# Design review of a nanobody against GSK3B-interacting protein

The starting design was a nanobody (VHH) that sat against a mostly helical surface of its target, GSK3B-interacting protein.

Target sequence: METDCNPMELSSMSGFEEGSELNGFEGTDMKDMRLEAEAVVNDVLFAVNNMFVSKSLRCADDVAYINVETKERNRYCLELTEAGLKVVGYAFDQVDDHLQTPYHETVYSLLDTLSPAYREAFGNALLQRLEALKRDGQS

Starting binder: QLQLVESGGGLVQAGGSMRLSCAASGSIIRSLMGWHRQAPGKQRELVAAIFPGIIDYDDSVKGRFTISRDNTKNTVYLQMNSLKVEDTAVYYCARILGILDSPIYWGQGTQVTVSS

Computed backbone of the complex, before any changes:
Amino acid sequence: METDCNPMELSSMSGFEEGSELNGFEGTDMKDMRLEAEAVVNDVLFAVNNMFVSKSLRCADDVAYINVETKERNRYCLELTEAGLKVVGYAFDQVDDHLQTPYHETVYSLLDTLSPAYREAFGNALLQRLEALKRDGQS
Amino acid sequence: QLQLVESGGGLVQAGGSMRLSCAASGSIIRSLMGWHRQAPGKQRELVAAIFPGIIDYDDSVKGRFTISRDNTKNTVYLQMNSLKVEDTAVYYCARILGILDSPIYWGQGTQVTVSS
């Protein structure tokens, strides 16, 4: 019961700094793929036709699945784990266990390989943000 | 709460090398990270920026400085080689969460002094 929700580390001990409101830190202490998947979708939704966390496939602290339709109208099912993201199907909510696709550390790397329209839209947004960063630094 | 802690600064002889680190309090995998510097009497300027698949350098440091990151440690590095006296500045770590319209978060800075 050391680092869990138990007050042992949350226990009455003063060294039990668990009072640093770990509920507000849920994503900082342990990776939760449910939360990570939603963050990934929110990051890149503007650059694809549709993207959402699967409601029918497993969604847990160690794995989540994300459906994406690119602007080219290609559909993919992506698996998200601590290892990263990979294509697991070529339709929404499709998992093909025999499919061998490379892992990507980030959704950006993966979508770059799948969608020229994504690459253009996200690349333009990133360039604008880099330019803003340069201007703020020169103030 | 986003926190950025820079370390690794100090005094170094011209021509020498130094490595700065910036530890973030949360995941940096989706962040645009950067190093800025401010020399005495000058405006703060971007030195280098990194995002997955993208690295950008100011022209004055190209070929001498290398930005890198370790996502498992949530840390960004600036390797500075062939240091010059004009590289003397306070170096600040910067973080932008996501790409769209997020605020810039700054570290407190670390002093780098290059002596001739």
């Amino acid at each position: 019961m050391e680092t869990d929700c138990n007050p042992m580390e949350l226990s009455s001990m003063s060294g039990f700094e668990e009072g640093s409101e770990l509920n507000g830190f849920e994503g900082t202490d342990m990776k939760d793929m449910r939360l990570e998947a939603e963050a990934v979708v929110n990051d890149v939704l503007f650059a694809v036709n549709n993207m959402f966390v699967s409601k029918s496939l497993r969604c847990a602290d160690d794995v989540a699945y994300i459906n994406v339709e690119t602007k080219e109208r290609n559909r993919y099912c992506l698996e998200l784990t601590e290892a990263g993201l990979k294509v697991v199907g070529y339709a929404f909510d499709q998992v093909d266990d025999h499919l061998q696709t490379p892992y990507h550390e980030t959704v950006y790397s993966l979508l770059d390989t799948l969608s020229p329209a994504y690459r253009e839209a996200f690349g333009n947004a990133l360039l604008q943000r880099l330019e803003a960063l340069k201007r703020d630094g020169q103030s | 709460q986003l926190q950025l802690v820079e370390s690794g600064g100090g005094l170094v002889q011209a021509g020498g090398s130094m490595r700065l680190s910036c530890a973030a309090s949360g995941s940096i995998i989706r962040s645009l990270m950067g190093w800025h510097r401010q020399a005495p009497g000058k405006q703060r300027e971007l030195v280098a920026a990194i995002f997955p698949g993208i690295i950008d350098y100011d022209d004055s440091v190209k070929g001498r400085f290398t930005i890198s990151r370790d996502n498992t440690k949530n840390t960004v590095y600036l390797q500075m080689n062939s240091l010059k006296v004009e590289d003397t500045a306070v170096y600040y770590c910067a973080r932008i969460l996501g790409i769209l319209d997020s605020p810039i978060y700054w570290g407190q800075g670390t002093q780098v002094t290059v002596s001739s």

All structures and binding effects described here, however plausible, were computed rather than measured. Numbering runs sequentially along each chain and follows no antibody scheme.

In the binder's CDR1 loop, Arg30 formed salt bridges with target Glu36 and Asp43. Binder Leu32, Phe51, Ile54, Ile96 and Ile99 covered a largely hydrophobic helix face running from target Phe122 to Leu133. Along that helix, target Arg129 hydrogen-bonded to the CDR3 backbone, and target Lys134 paired with binder Asp56. Each step modified the reference, meaning the best design up to that point.

1. Bearing glutamine in place of Ile29, glutamate in place of Ala49, lysine in place of Phe51 and glutamate in place of Asp101, the binder was predicted to bind far less strongly. Binder Phe51 had nestled among target Tyr108, Phe122 and Leu126, and Ile29 had rested on target Glu105 and Thr106, while the other two positions made only marginal contact. The variant could not be placed reliably. Burying lysine's charge among nonpolar groups was a plausible cost, though no change was tested alone.

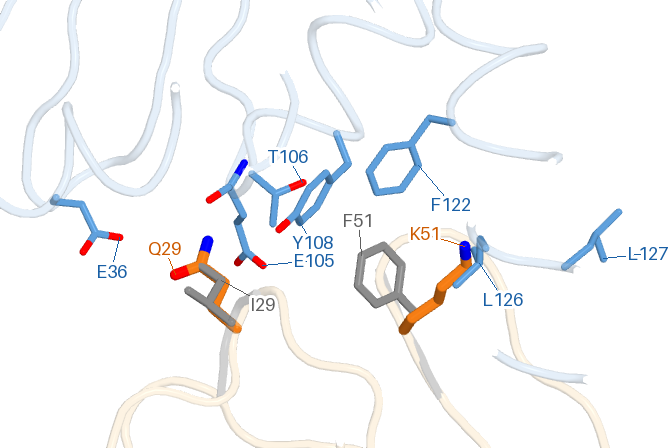
Lysine in place of Phe51 and glutamine in place of Ile29, overlaid on the earlier pose near target Thr106, Tyr108 and Phe122, with old side chains gray, new ones orange and target residues blue. Only one of the repeated predictions is pictured each time, with dashes for its possible hydrogen bonds; the text counts only contacts that most of the models share.

2. With tyrosine in place of Arg30 and tryptophan in place of Ile54, predicted affinity fell sharply. Binder Arg30 had paired with target Glu36 and Asp43, and Ile54 had leaned on target Leu126. No dependable pose emerged. Neutral tyrosine cannot form those salt bridges, and tryptophan may also have been too bulky.

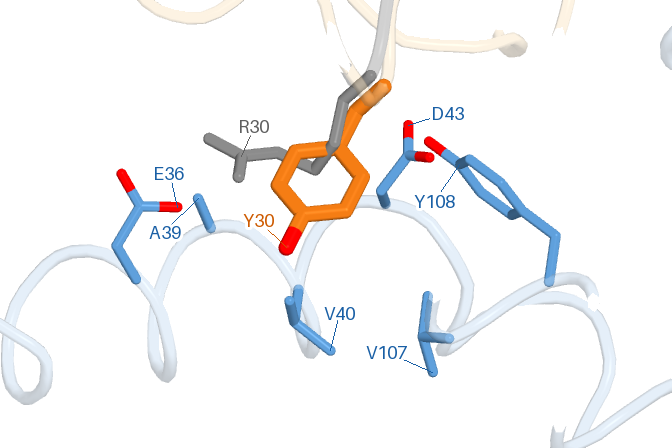
Tyrosine in place of Arg30, near target Glu36, Asp43 and Tyr108.

3. Relative to the reference, asparagine in place of Arg30 and isoleucine in place of Phe51 greatly weakened the modelled association. The binder's position became uncertain. Asparagine lacks the reach and charge that had served target Glu36 and Asp43, and isoleucine lacks the flat ring that had met target Tyr108 and Phe122. Either loss could have mattered.

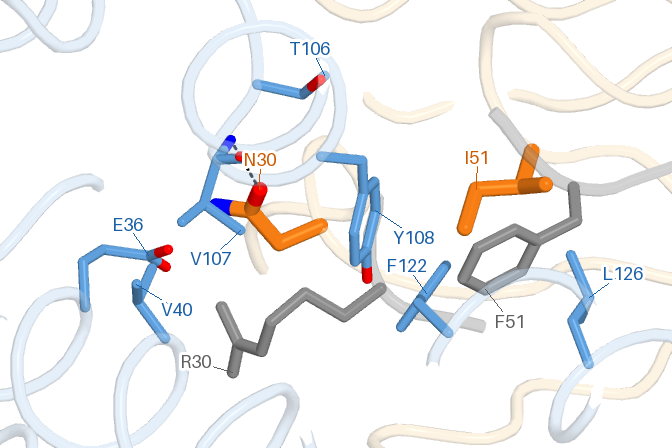
Asparagine in place of Arg30 and isoleucine in place of Phe51, near target Glu36, Tyr108 and Phe122.

4. As for valine in place of Ile29 and tyrosine in place of Leu32, the binder was expected to hold far more loosely. Binder Leu32 had fitted against target Arg129, Leu130 and Leu133, where a larger, hydroxyl-bearing ring may not have had room. Valine also offered less surface to target Glu105 and Thr106. Without a trustworthy pose, both explanations remained inferences.

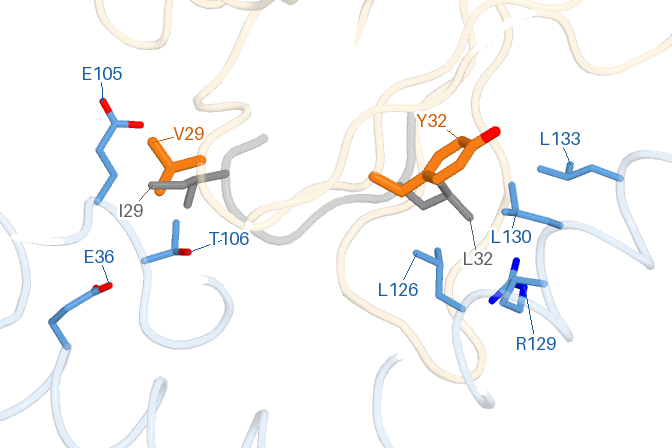
Tyrosine in place of Leu32 and valine in place of Ile29, with target Glu105, Thr106, Leu130 and Leu133.

5. Glutamate in place of Asp56 and alanine in place of Ser102 had essentially no computed effect. Binder Glu56 gave up the salt bridge to target Lys134, suggesting that this pair contributed little. Binder Ala102 kept the hydrogen bond to target Arg129, which ran through the backbone and needed no serine hydroxyl. Neither change was kept.

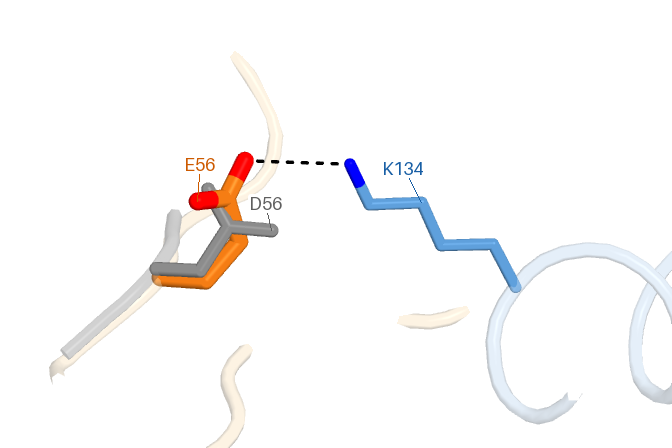
Glutamate in place of Asp56, with target Lys134.

6. Carrying isoleucine in place of Arg30 and aspartate in place of Ser102, the binder was predicted to bind much less strongly. It found no reliable placement. Isoleucine offered no positive charge to target Glu36 and Asp43, a likely penalty, and the fate of the backbone bond from binder position 102 to target Arg129 was unknown.

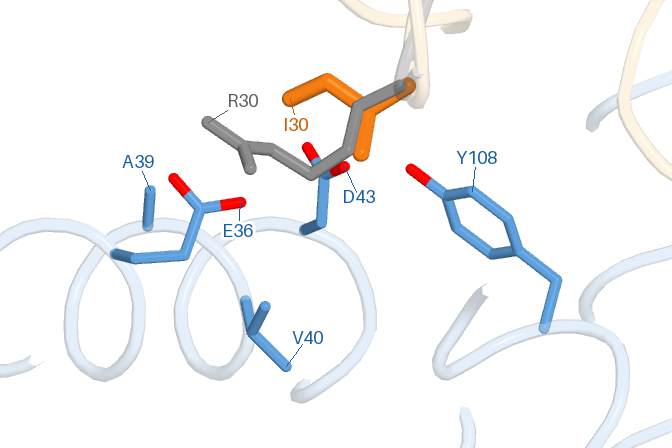
Isoleucine in place of Arg30, overlaid on the earlier pose beside target Glu36, Asp43 and Tyr108.

7. When proline was put in place of Arg30 and tyrosine in place of Asp101, computed affinity dropped steeply. The complex was again poorly defined. Binder Asp101 had only grazed target Arg129, so suspicion fell mainly on proline, which removed the salt-bridging side chain and may have distorted CDR1. The starting design remained the reference.

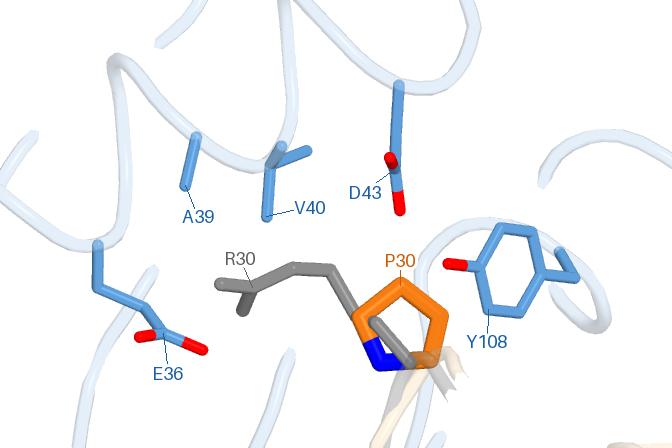
Proline in place of Arg30, superimposed on the earlier pose near target Glu36, Val40 and Asp43.

8. Compared with the reference, histidine in place of Phe51 and aspartate in place of Pro52 greatly strengthened the predicted association. Binder His51 preserved the ring's contacts with target Tyr108, Phe122 and Leu126. Binder Asp52 lay against target Thr106 and Tyr108 as proline had, and added a hydrogen bond to Thr106. Elsewhere, binder Asp56 met target Leu130, and the backbone of binder Asp101 bonded to target Arg129. Adding polar bonds without sacrificing packing probably helped, although the two changes could not be credited separately. This design became the reference.

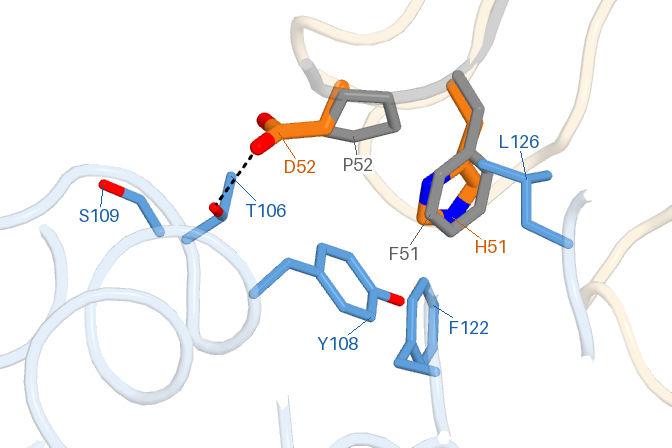
Histidine in place of Phe51 and aspartate in place of Pro52, with target Thr106, Tyr108, Phe122 and Leu126.

9. In the case of phenylalanine in place of Arg30 and leucine in place of Asp52, modelled binding was far looser. No credible pose was obtained. These nonpolar side chains could supply neither the salt bridges to target Glu36 and Asp43 nor a hydrogen bond to target Thr106, which probably explained the loss.

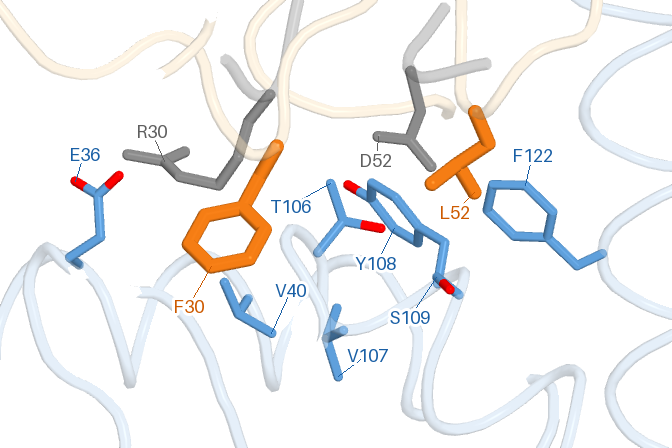
Phenylalanine in place of Arg30 and leucine in place of Asp52, near target Glu36, Thr106 and Tyr108.

10. Valine in place of Leu32 and leucine in place of Ile96 were unfavorable for predicted binding. Binder Leu32 had pressed against target Leu126, Leu130 and Leu133, which the shorter valine scarcely reached. Binder Leu96 retained isoleucine's contacts with target Arg129 and Leu133, so thinner packing at position 32 seemed the likelier cause.

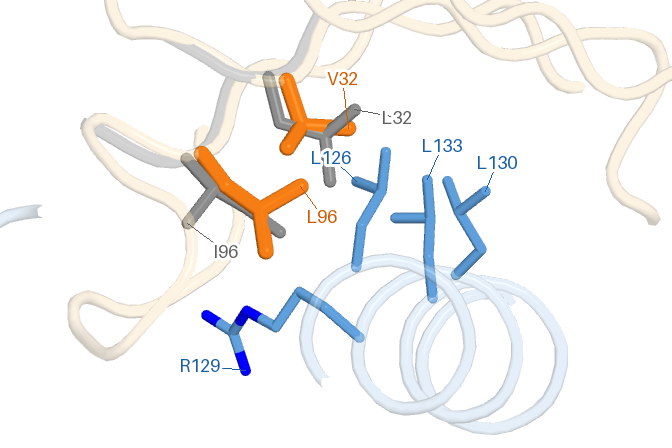
Valine in place of Leu32 and leucine in place of Ile96, against target Leu126, Arg129, Leu130 and Leu133.

11. Bearing valine in place of Ala49 and lysine in place of Ile54, the binder was expected to bind less strongly. Binder Val49 made firmer contact with target Leu130, and Lys54 stayed on target Leu126 while adding a salt bridge to target Asp112. However, binder Leu32 lost its hold on target Leu126 and Leu130. The new contacts may have been outweighed by disturbed packing or by the cost of drawing lysine out of water.

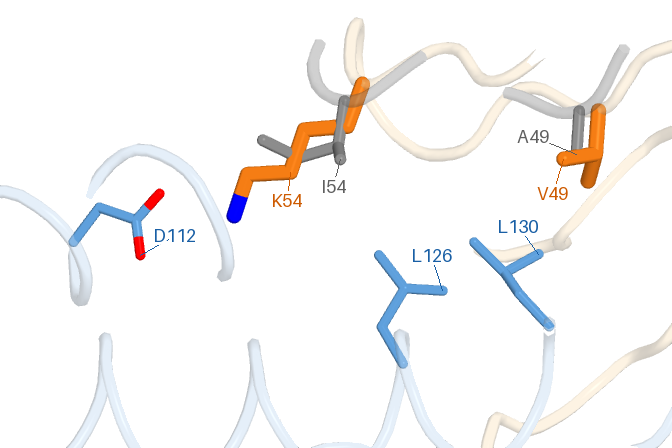
Lysine in place of Ile54 and valine in place of Ala49, with target Asp112, Leu126 and Leu130.

12. With tyrosine in place of Arg30, phenylalanine in place of His51, leucine in place of Ile96 and glutamate in place of Pro103, predicted affinity fell a long way. Binder Tyr30 lay against target Val40, Val107 and Tyr108, but the salt bridges were gone. Binder positions 51 and 96 kept their partners, and Glu103 had no lasting contact. The backbone bonds from binder Asp101 and Ser102 to target Arg129 also disappeared. Lost polar interactions probably outweighed the gains, which included a hydrogen bond from binder His36 to the backbone of target Leu133.

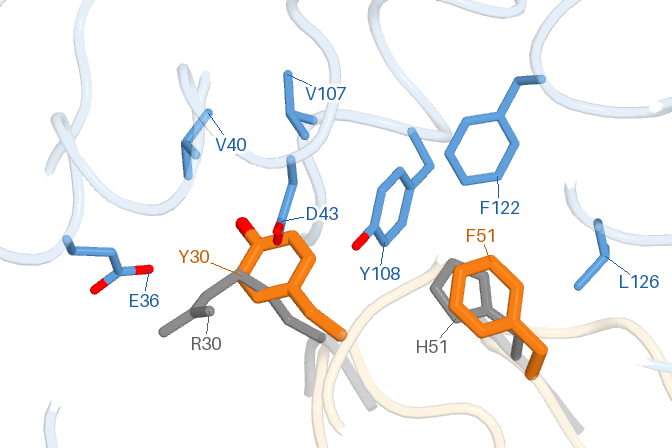
Tyrosine in place of Arg30 and phenylalanine in place of His51, near target Glu36, Asp43, Tyr108 and Phe122.

13. Relative to the reference, glutamate in place of Ile96 and serine in place of Gly98 strengthened the computed association. Binder position 96 traded packing against target Arg129 and Leu133 for a salt bridge with Arg129, while Ser98, like glycine, only brushed target Asp43. The charge pair was thus the likelier source of the gain, though it was not isolated. The gain came despite binder Leu32 parting from target Leu126 and Leu130, and binder Asp101 losing its backbone bond. Both changes passed into the reference.

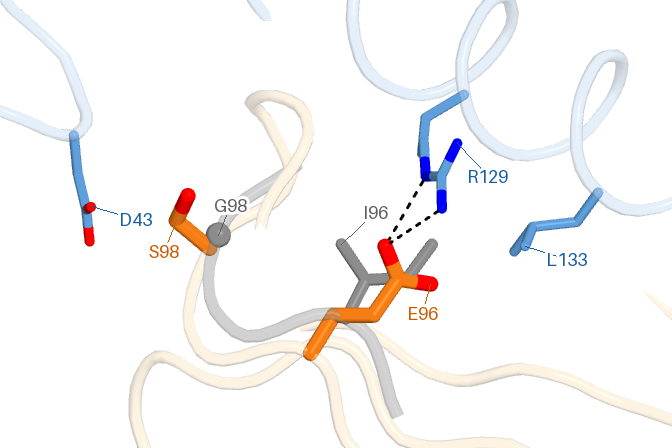
Glutamate in place of Ile96 and serine in place of Gly98, with target Asp43, Arg129 and Leu133.

14. As for phenylalanine in place of Asp56 and serine in place of Arg95, the binder was predicted to hold about as tightly as the reference. Binder Phe56 rested against target Leu130 and Lys134, its packing perhaps offsetting the lost salt bridge to that lysine. Binder position 95 made no consistent contact in either form. The reference stayed as it was.

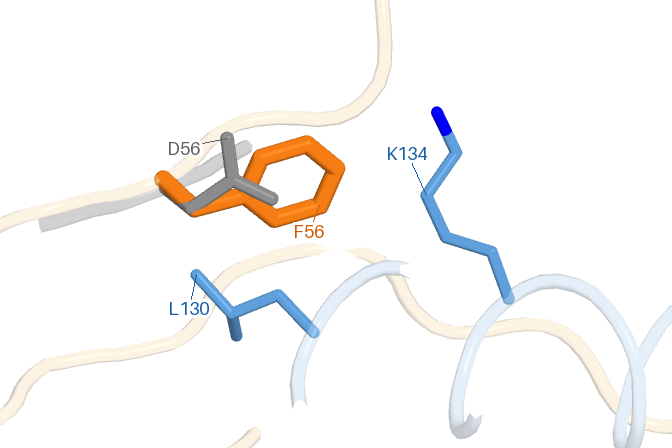
Phenylalanine in place of Asp56, beside target Leu130 and Lys134.

15. Tyrosine in place of Gly26 and leucine in place of Asp52 were strongly unfavorable for modelled binding. Binder Tyr26 found a new contact with target Phe25. Binder Leu52 still touched target Tyr108 but lost both the hydrogen bond and the packing with Thr106, and binder Asn71 lost its hydrogen bond to target Glu105. A weaker polar grip on this target loop was the probable cause.

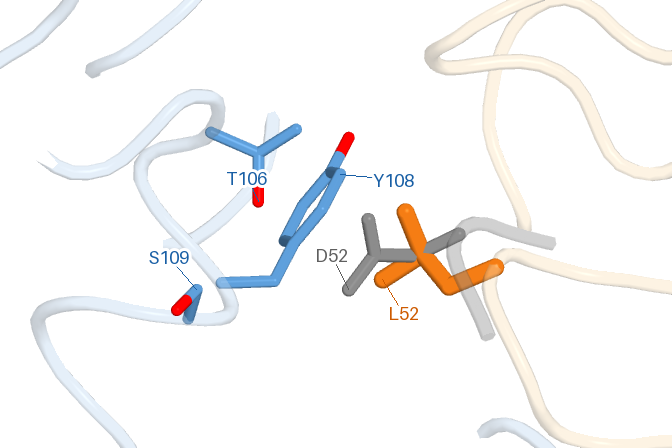
Leucine in place of Asp52, near target Thr106, Tyr108 and Ser109.

16. Carrying arginine in place of Gly53, threonine in place of Ile55 and glutamate in place of both Ser102 and Pro103, the binder was predicted to bind more strongly. None of these positions had engaged the target consistently in the reference, and only Glu102 now did, lying against target Arg129. Binder Arg30 also gained contact with target Ala39. Extra negative charge near that target arginine may have helped, but no new salt bridge appeared, and the contacts explained the result only in part. All four changes were kept.

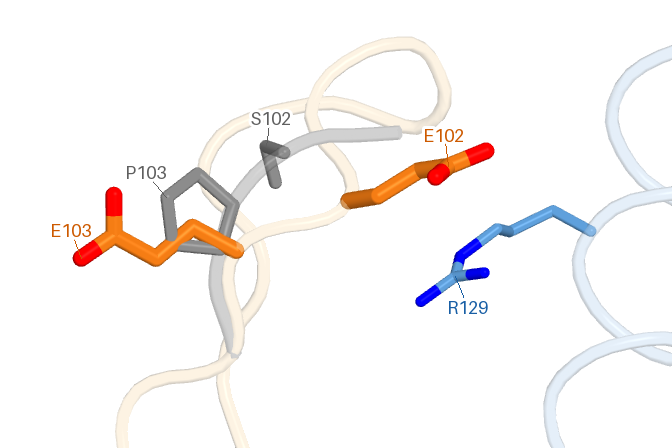
Glutamate in place of Ser102 and Pro103 near target Arg129, with the old binder laid onto the new pose.

The design from step 16 was the best overall, combining the changes of steps 8, 13 and 16. It was predicted to bind far better than the start, and its interface was modelled with confidence.

Final binder: QLQLVESGGGLVQAGGSMRLSCAASGSIIRSLMGWHRQAPGKQRELVAAIHDRITDYDDSVKGRFTISRDNTKNTVYLQMNSLKVEDTAVYYCARELSILDEEIYWGQGTQVTVSS

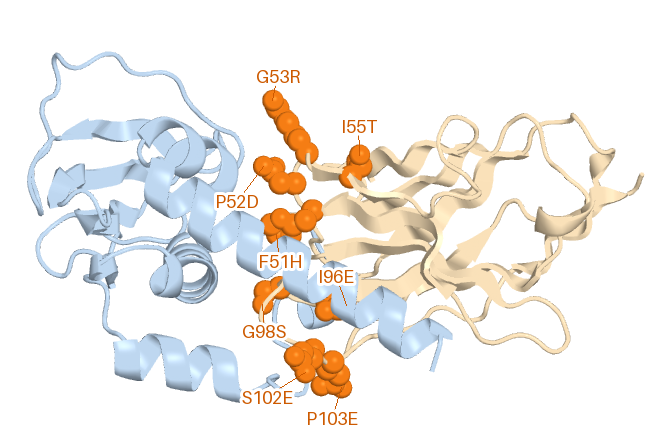
The whole final complex, with the target pale blue, the binder pale orange and side chains that differ from the start as orange spheres.

The predictions favored a binder with polar anchors around a hydrophobic center. Binder Arg30 supplied a long, positive side chain for target Glu36 and Asp43, Asp52 a short hydrogen-bonding one for target Thr106, and Glu96 an acid for target Arg129, with binder Glu102 alongside. Between them, the favored designs kept a ring at binder position 51 against target Tyr108 and Phe122, and aliphatic Leu32, Ile54 and Ile99 along the helix, although Ile99 was never varied. Binder position 56 was tolerant, and its salt bridge appeared dispensable.

The predictions argued most strongly against replacing binder Arg30: every such variant fared far worse, though each also carried other changes. With the same caveat, they disfavored leucine at binder position 52, lysine or isoleucine at 51, valine or tyrosine at 32, and tryptophan or lysine at 54. New hydrophobic contacts did not make up for the polar ones lost at positions 30 and 52.